# Side-chain requirements for a minibinder against a bacterial peptidase A2 domain

The target is a bacterial peptidase A2 domain-containing protein, and the sequence used here may represent one domain of it. The site spans several β-strands, their neighbouring loops and a short helical stretch, and it mixes numerous arginines with nonpolar and acidic residues.

Target sequence: MGHIHQPVRLRAGRATTVRMLVDTGATFSVIPRRLARALGIRPRRSVRVRLADGRRVRLGADVAIIQIDGREAPATLLVGDVDEPILGVEALEALGLVVDPRKRRLTPSRPYAVRLGGYR

Starting minibinder, 93 residues: HLLLVIDLDDDDDDREDNLELYRLALRQFYVMIEWIREKFPGSEKGQELIAKLRRMIEKFERDFRDGGGNSFNADMYEKMMRFLRRIRRKLQQ

Backbone model:
Amino acid sequence: MGHIHQPVRLRAGRATTVRMLVDTGATFSVIPRRLARALGIRPRRSVRVRLADGRRVRLGADVAIIQIDGREAPATLLVGDVDEPILGVEALEALGLVVDPRKRRLTPSRPYAVRLGGYR
Amino acid sequence: HLLLVIDLDDDDDDREDNLELYRLALRQFYVMIEWIREKFPGSEKGQELIAKLRRMIEKFERDFRDGGGNSFNADMYEKMMRFLRRIRRKLQQ
């Protein structure tokens, strides 16, 4: 499966659009500290998480509105030491999206519902 | 870049970590309520879902208070997130 970099609008105190690497192996989305600051996120909460290499770390956490195309929902953002923003499974599920590995894009998880232009 | 797998640590012996999870879950619920108000002002369906969210908040707050914080762990956090996903799906219908 090839890499998918998805344009995502993130909104908290401020808003910005960034490309996020879709990672179905990550439960939570993770953003670098510079992006958290740009969004006005100063996390007052944290969670202990387990990384792929087995390390256990505590990361700051907050909730932001995420938007992909016409879909919008609240989702958790962790603040961590990542080279690029990561879009995790929790965010995809909040938006009702799944990965289409053949087309290397996100697609609605409900195959009977076709929504174009019906933005909320 | 490194492929980052991030899961909640399911060792729930740590009361401080459980308190932080509880606070994050409440943040998710309140942000969901404000988001529904913003996107669906005056909607009867929106108001119904907000009422469900508030009732669930009150239930979890009672359980947390009565259990001294010991009743909230990673499993309960995941249950709350599944509830939020159900609310989101109902808004899409």

Each candidate introduces mutations into the parent sequence, meaning the best design found up to that point. All structures and effects on binding described here come from computation, and none has been measured. Mutations always belong to the binder, and residues of the target are identified as such.

## Helix 1, helix 3 and the binder's strand

The first candidate combines Glu20Tyr and Lys39Tyr in helix 1. In the starting design, Glu20 hydrogen-bonds to the backbone of target Ser46, and Lys39 forms a salt bridge with target Glu72. The pair is predicted to be severely damaging. No reliable binding arrangement emerges, so the tyrosines cannot be assigned contacts. Replacing two charged partners with bulky rings plausibly unseats the helix, although either mutation could be responsible.

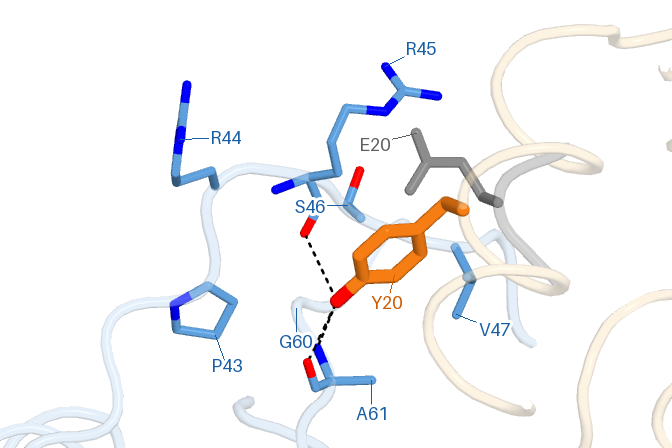
Glu20Tyr near target Arg45, Ser46 and Val47, with the old side chain in gray, the new one in orange and target residues in blue. These views use one predicted model apiece and draw its polar contacts as dashes; the discussion ignores those that don't recur across predictions.

Asp11Ser alters a loop residue with no lasting target contact, while Arg88Lys alters a helix 3 residue that rests on target Ala94 and hydrogen-bonds to its backbone. Computed binding is essentially unchanged, and the parent sequence is retained. Lys88 lies against target Ala73, Pro74 and Ala94 and bonds to the backbone of target Pro74. One long, positive side chain apparently substitutes for another here.

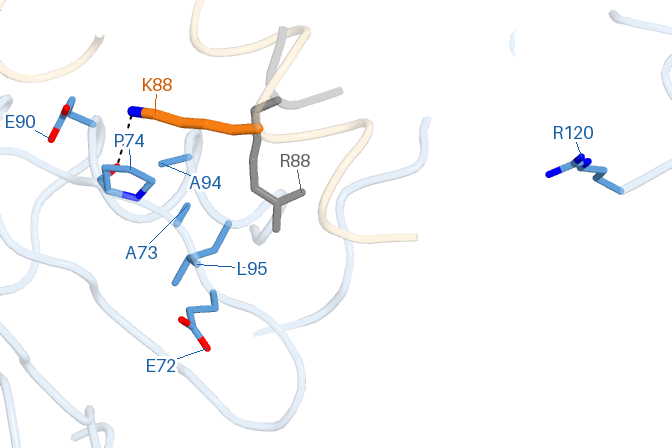
Arg88Lys beside target Ala73, Pro74 and Ala94.

The next candidate carries Asp7Ala and Arg23Leu. Asp7, in the binder's strand, only grazes target Arg48, Val49 and Arg50, and Arg23 in helix 1 lies against target Arg45. Computed binding goes up, and this candidate becomes the parent sequence. The binder shifts, Ala7 makes a main-chain hydrogen bond with target Arg50, and Leu3 gains contacts with target Leu51, Gly80 and Val82. Leu23 still meets target Arg45, now without bringing a positive charge to it. Better strand pairing, reduced repulsion or both may account for the gain.

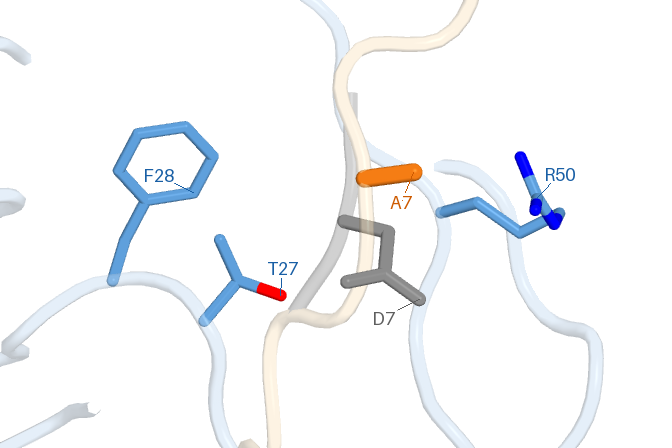
Asp7Ala with target Thr27, Phe28 and Arg50.

Leu21Phe and Leu23Gln replace two helix 1 leucines that touch target Val47 and Arg45, respectively. Together they are predicted to be damaging. Both new residues keep those partners, but Val5 loses target Leu51, Leu8 loses target Val47, and Glu20 no longer rests against target Arg45. The larger ring may displace the binder's strand, or glutamine may suit the arginine's hydrocarbon stem less well than leucine does.

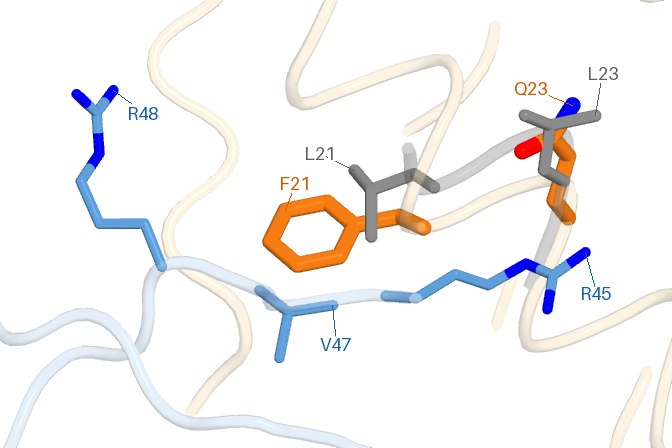
Leu21Phe and Leu23Gln near target Arg45, Val47 and Arg48.

Asp9Ser is paired with Gln28Ile. Asp9, in the loop after the strand, forms salt bridges with target Arg48 and Arg56, while Gln28 in helix 1 touches target Val63 and hydrogen-bonds to target Thr76. Computed binding goes down. Ser9 preserves the main-chain bond to target Arg48 but neither salt bridge, and Ile28 keeps only the contact with target Val63. The missing polar interactions are the likely cost, though their shares cannot be separated.

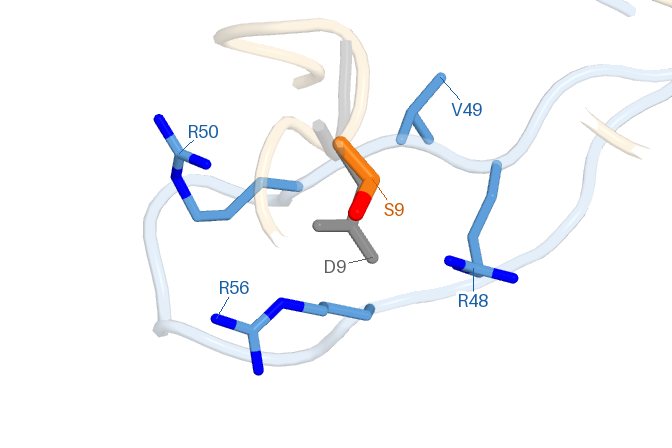
Asp9Ser among target Arg48, Val49, Arg50 and Arg56.

Another candidate joins Asp11Lys, at the loop position with no steady partner, to Arg85Leu, where helix 3 leans on target Glu93. The combination is predicted to be advantageous and is carried forward as the parent sequence. Lys11 only brushes target Arg56, and Leu85 stays against target Glu93. Elsewhere, Asp9 gains contact with target Arg50, Arg88 reaches target Ala73 and the backbone of target Glu72, and Arg89 loses its salt bridge to target Glu93. The mutated residues' own contacts do not explain the improvement, which may be indirect.

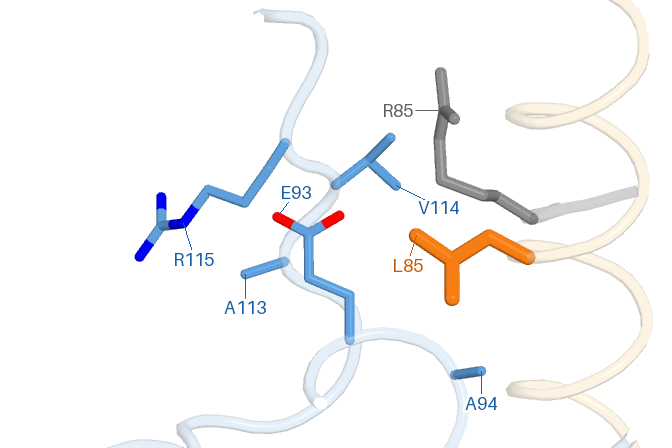
Arg85Leu near target Glu93, Ala94 and Ala113.

## The strand pairing and the middle of helix 1

Val5Arg and Ala7Glu both fall in the binder's extended N-terminal segment. Val5 makes main-chain bonds with target Thr27 and Phe28 and nestles among target Phe28, Val49, Leu51 and Leu78, while Ala7 pairs with the backbone of target Arg50. With these mutations, computed binding goes down. The segment slips, so that Arg5 pairs with target Arg50 and Glu7 with target Arg48, and Leu3 loses contacts. A charged side chain is probably ill suited to the nonpolar cluster that valine occupies.

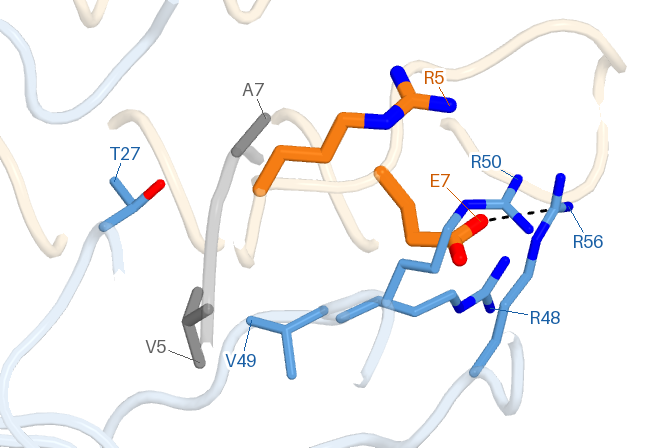
Val5Arg and Ala7Glu near target Thr27, Arg48 and Arg50, with the parent binder superimposed on the new pose.

Arg27His and Gln28Tyr change neighbours in helix 1 that both touch target Val63. Arg27 also forms a salt bridge with target Asp62, and Gln28 bonds to target Thr76. Computed binding drops sharply. The binder adopts a different pose, with His27 just reaching target Pro74 and Tyr28 against target Leu116 and Tyr119. Histidine is shorter than arginine and mostly uncharged, so loss of the salt bridge is a plausible cause, as is the bulk of tyrosine.

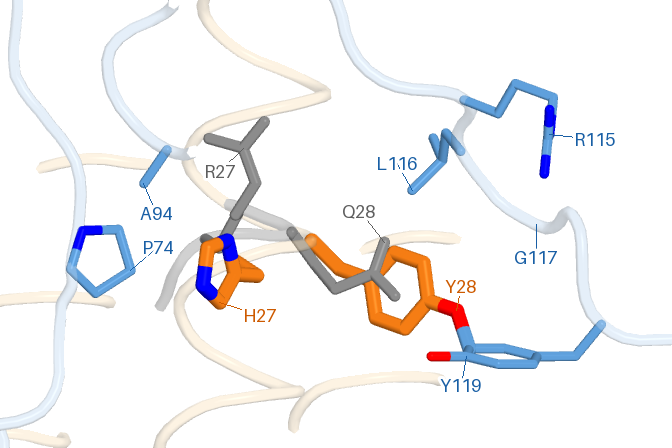
Arg27His and Gln28Tyr near target Pro74, Leu116 and Tyr119, with the parent binder overlaid on the new pose.

Arg27His is next combined with Ile6Phe. Arg27 is the partner of target Asp62, while Ile6 bonds through its backbone to target Thr27 and Arg50 and lies along target Arg50, Leu51 and Ala52. This candidate is predicted to be highly damaging. The pose again differs, placing Phe6 against target Val49 and Leu78 and leaving His27 at the edge of target Pro74. Disrupted strand pairing may add to the cost of the missing salt bridge.

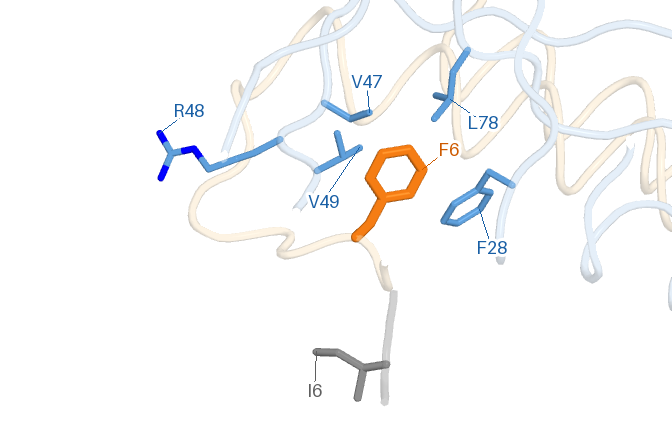
Ile6Phe near target Phe28, Val49 and Leu78, with the parent binder aligned to the new pose.

A further candidate couples Arg27His with Met32Leu, which replaces a helix 1 methionine resting on target Pro74. Computed binding goes down steeply. In the rearranged complex, Leu32 meets target Tyr119 and His27 scarcely contacts target Pro74. All three candidates containing His27 lose the parent's pose, which implicates the loss of Arg27, although that mutation is never tested alone.

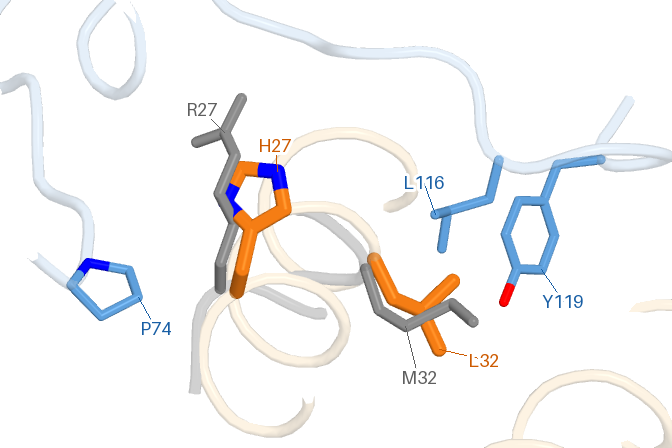
Arg27His and Met32Leu near target Pro74, Leu116 and Tyr119, with the parent binder superimposed on the new pose.

## The helix ends and the N-terminal loop

Glu38Asp shortens a helix 1 residue that forms a salt bridge with target Arg11 but also sits near the like-charged target Glu72. It comes with Arg88Ser, at a residue that touches target Ala73 and bonds to the backbones of target Glu72 and Ala94. The pair is predicted to be tolerated, and the parent sequence stays. Asp38 has no stable partner, Ser88 rests on target Ala94, and Leu85 gains contacts with target Glu90 and Ala94. The lost polar interactions seem either dispensable or offset by new packing.

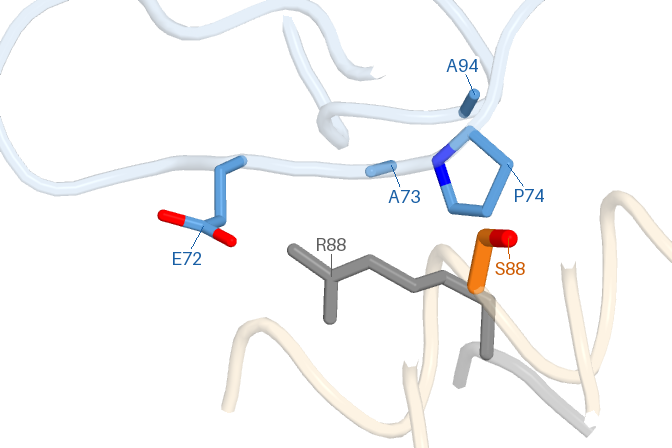
Arg88Ser beside target Glu72, Ala73, Pro74 and Ala94.

Leu21Met changes a residue that now only skims target Val47, and Arg89Ile changes one in helix 3 that hydrogen-bonds to the backbone of target Glu93. The predicted effect is strongly damaging. Met21 lies against target Val47, Ile89 makes no persistent contact, and the binder shifts, separating Leu3 from target Leu51, Gly80 and Asp81. Arg89 may help to hold helix 3 in place. However, both replacements of Leu21 coincide with lost N-terminal contacts, so that position may also matter.

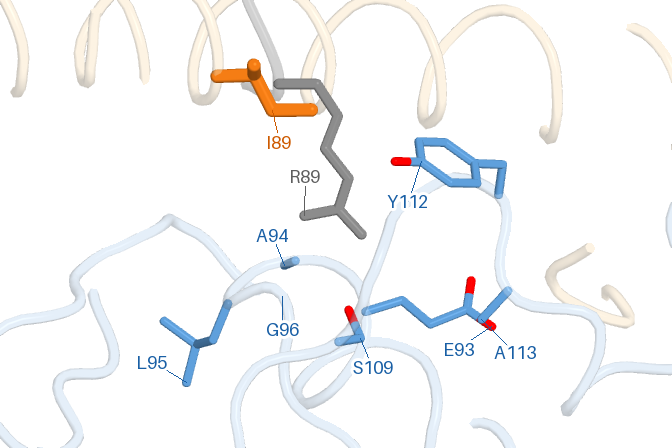
Arg89Ile near target Glu93, Ala94 and Tyr112.

Leu4Ala is introduced with Arg86Gln. Leu4, in the N-terminal loop, touches target Asp23, Ala52 and Ile86 and shares a main-chain bond with that alanine, whereas the binder's Arg86 in helix 3 has no steady partner. Computed binding holds about level, and the candidate is not adopted. Ala4 keeps the main-chain bond and touches target Ala26, while Leu3 exchanges several contacts for one with target Asp53. The backbone at position 4 appears to matter more than the side chain.

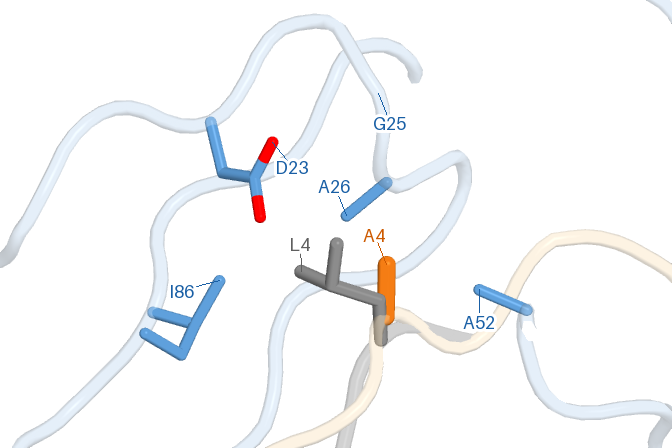
Leu4Ala among target Asp23, Ala26, Ala52 and Ile86.

Leu4Glu replaces the same leucine beside target Asp23 and Ala52, this time with Arg82Gln at a helix 3 position lacking a regular contact. These mutations are predicted to be tolerated, leaving the parent sequence in place. Glu4 sits close to the negative charge of target Asp23 but retains the main-chain bond to target Ala52. That both alanine and glutamate are accepted supports the inference that this position works mainly through its backbone.

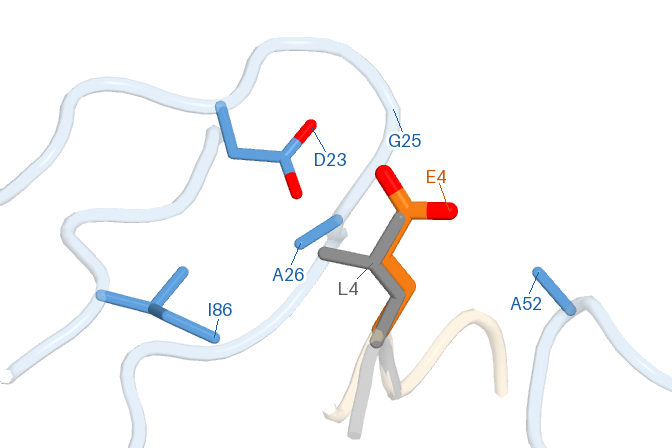
Leu4Glu beside target Asp23, Ala52 and Ile86.

## Helix 1 along the arginine-rich strands

Glu20His is combined with Arg82Leu. In the parent sequence, Glu20 forms a salt bridge with target Arg45 and bonds to the backbone of target Ser46, while Arg82 has no lasting contact. Computed binding goes down by a wide margin. The binder takes a different pose in which neither new residue steadily engages the target. Because position 82 accepts glutamine, and the candidate containing Glu20Tyr also fares badly, loss of the Glu20 carboxylate is the likelier cause.

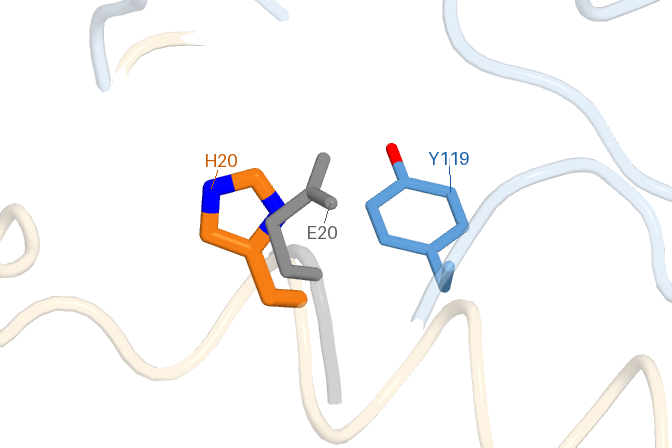
Glu20His with target Tyr119, the parent binder being overlaid on the new pose.

Asp17Asn alters a helix 1 residue that forms salt bridges with target Arg48 and Arg58, and Leu85Ile alters the leucine against target Glu93. The candidate is predicted to be damaging. Asn17 still touches target Arg48 and bonds to its backbone, but both salt bridges disappear, while Ile85 keeps its partner. Since asparagine is close to aspartate in size, the lost charge is a reasonable explanation, although β-branched isoleucine may also suit helix 3 less well.

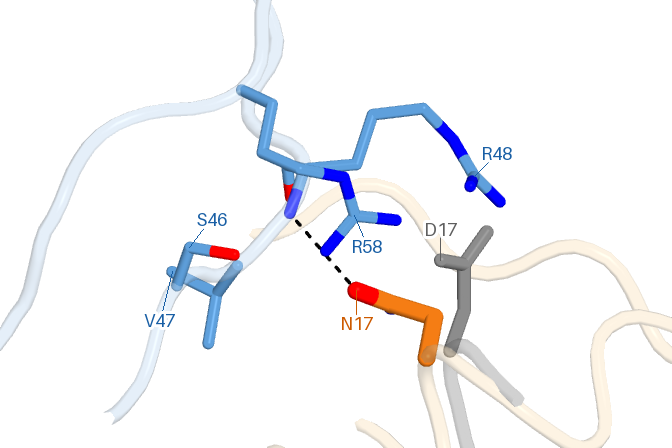
Asp17Asn near target Ser46, Val47, Arg48 and Arg58.

Leu24Glu and Leu85Phe replace a helix 1 leucine lying against target Arg45 and Ala61 and the helix 3 leucine beside target Glu93. Computed binding falls far below that of the parent sequence. The binder cannot be placed with confidence, so no contacts are available to explain the result. Burying a carboxylate against target Ala61 may be costly even with an arginine nearby, and the phenylalanine could add crowding.

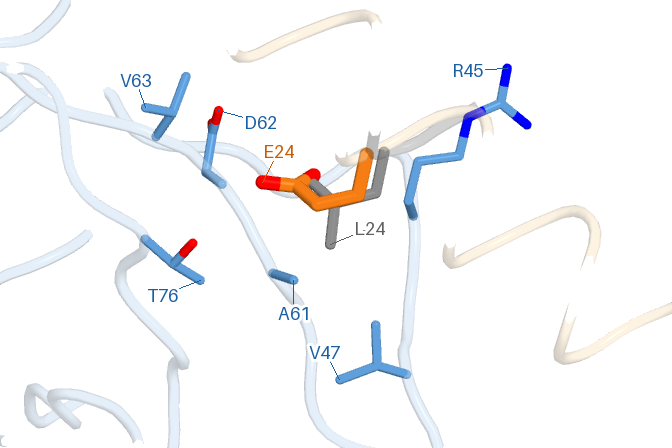
Leu24Glu near target Arg45, Ala61, Asp62 and Val63.

## The interface as a whole

The best design overall is the candidate that adds Asp11Lys and Arg85Leu to Asp7Ala and Arg23Leu. Its computed binding is far better than that of the starting design, and its interface is predicted with confidence.

Final sequence: HLLLVIALDDKDDDREDNLELYLLALRQFYVMIEWIREKFPGSEKGQELIAKLRRMIEKFERDFRDGGGNSFNADMYEKMMRFLLRIRRKLQQ

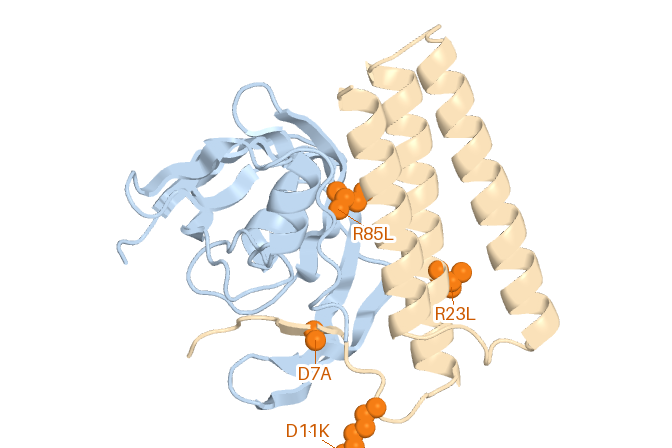
The whole final complex, with the target in pale blue, the binder in pale orange and the side chains that differ from the start as orange spheres.

The predictions favor a binder whose N-terminal segment pairs its backbone with target Thr27, Phe28, Arg48, Arg50 and Ala52. The preferred segment has valine at position 5 in the nonpolar cluster around target Phe28 and Leu51, isoleucine at 6 and a small, neutral residue at 7. Acidic side chains are favored at binder positions 9, 17 and 20, where they meet target Arg45, Arg48, Arg56 and Arg58. Further along helix 1, the preferred pattern is leucine at 23 and 24, arginine at 27 for target Asp62, and glutamine at 28 for target Thr76. Val31, Met32 and Trp35 cover the surface around target Pro74, and helix 3 meets target Glu93 through Leu85 and Arg89, although the individual importance of these contacts is untested.

Binder positions 4, 11, 38, 86 and 88 appear more permissive. The changes to avoid are those that neutralize the acidic residues at 9, 17 and 20, put charge at the nonpolar positions 5 and 24, replace Arg27 with histidine, or introduce aromatic rings at 6, 20, 21 or 28. Because every candidate carries two mutations, these preferences remain inferences, best supported for Glu20 and Arg27, where different pairings give the same large predicted loss.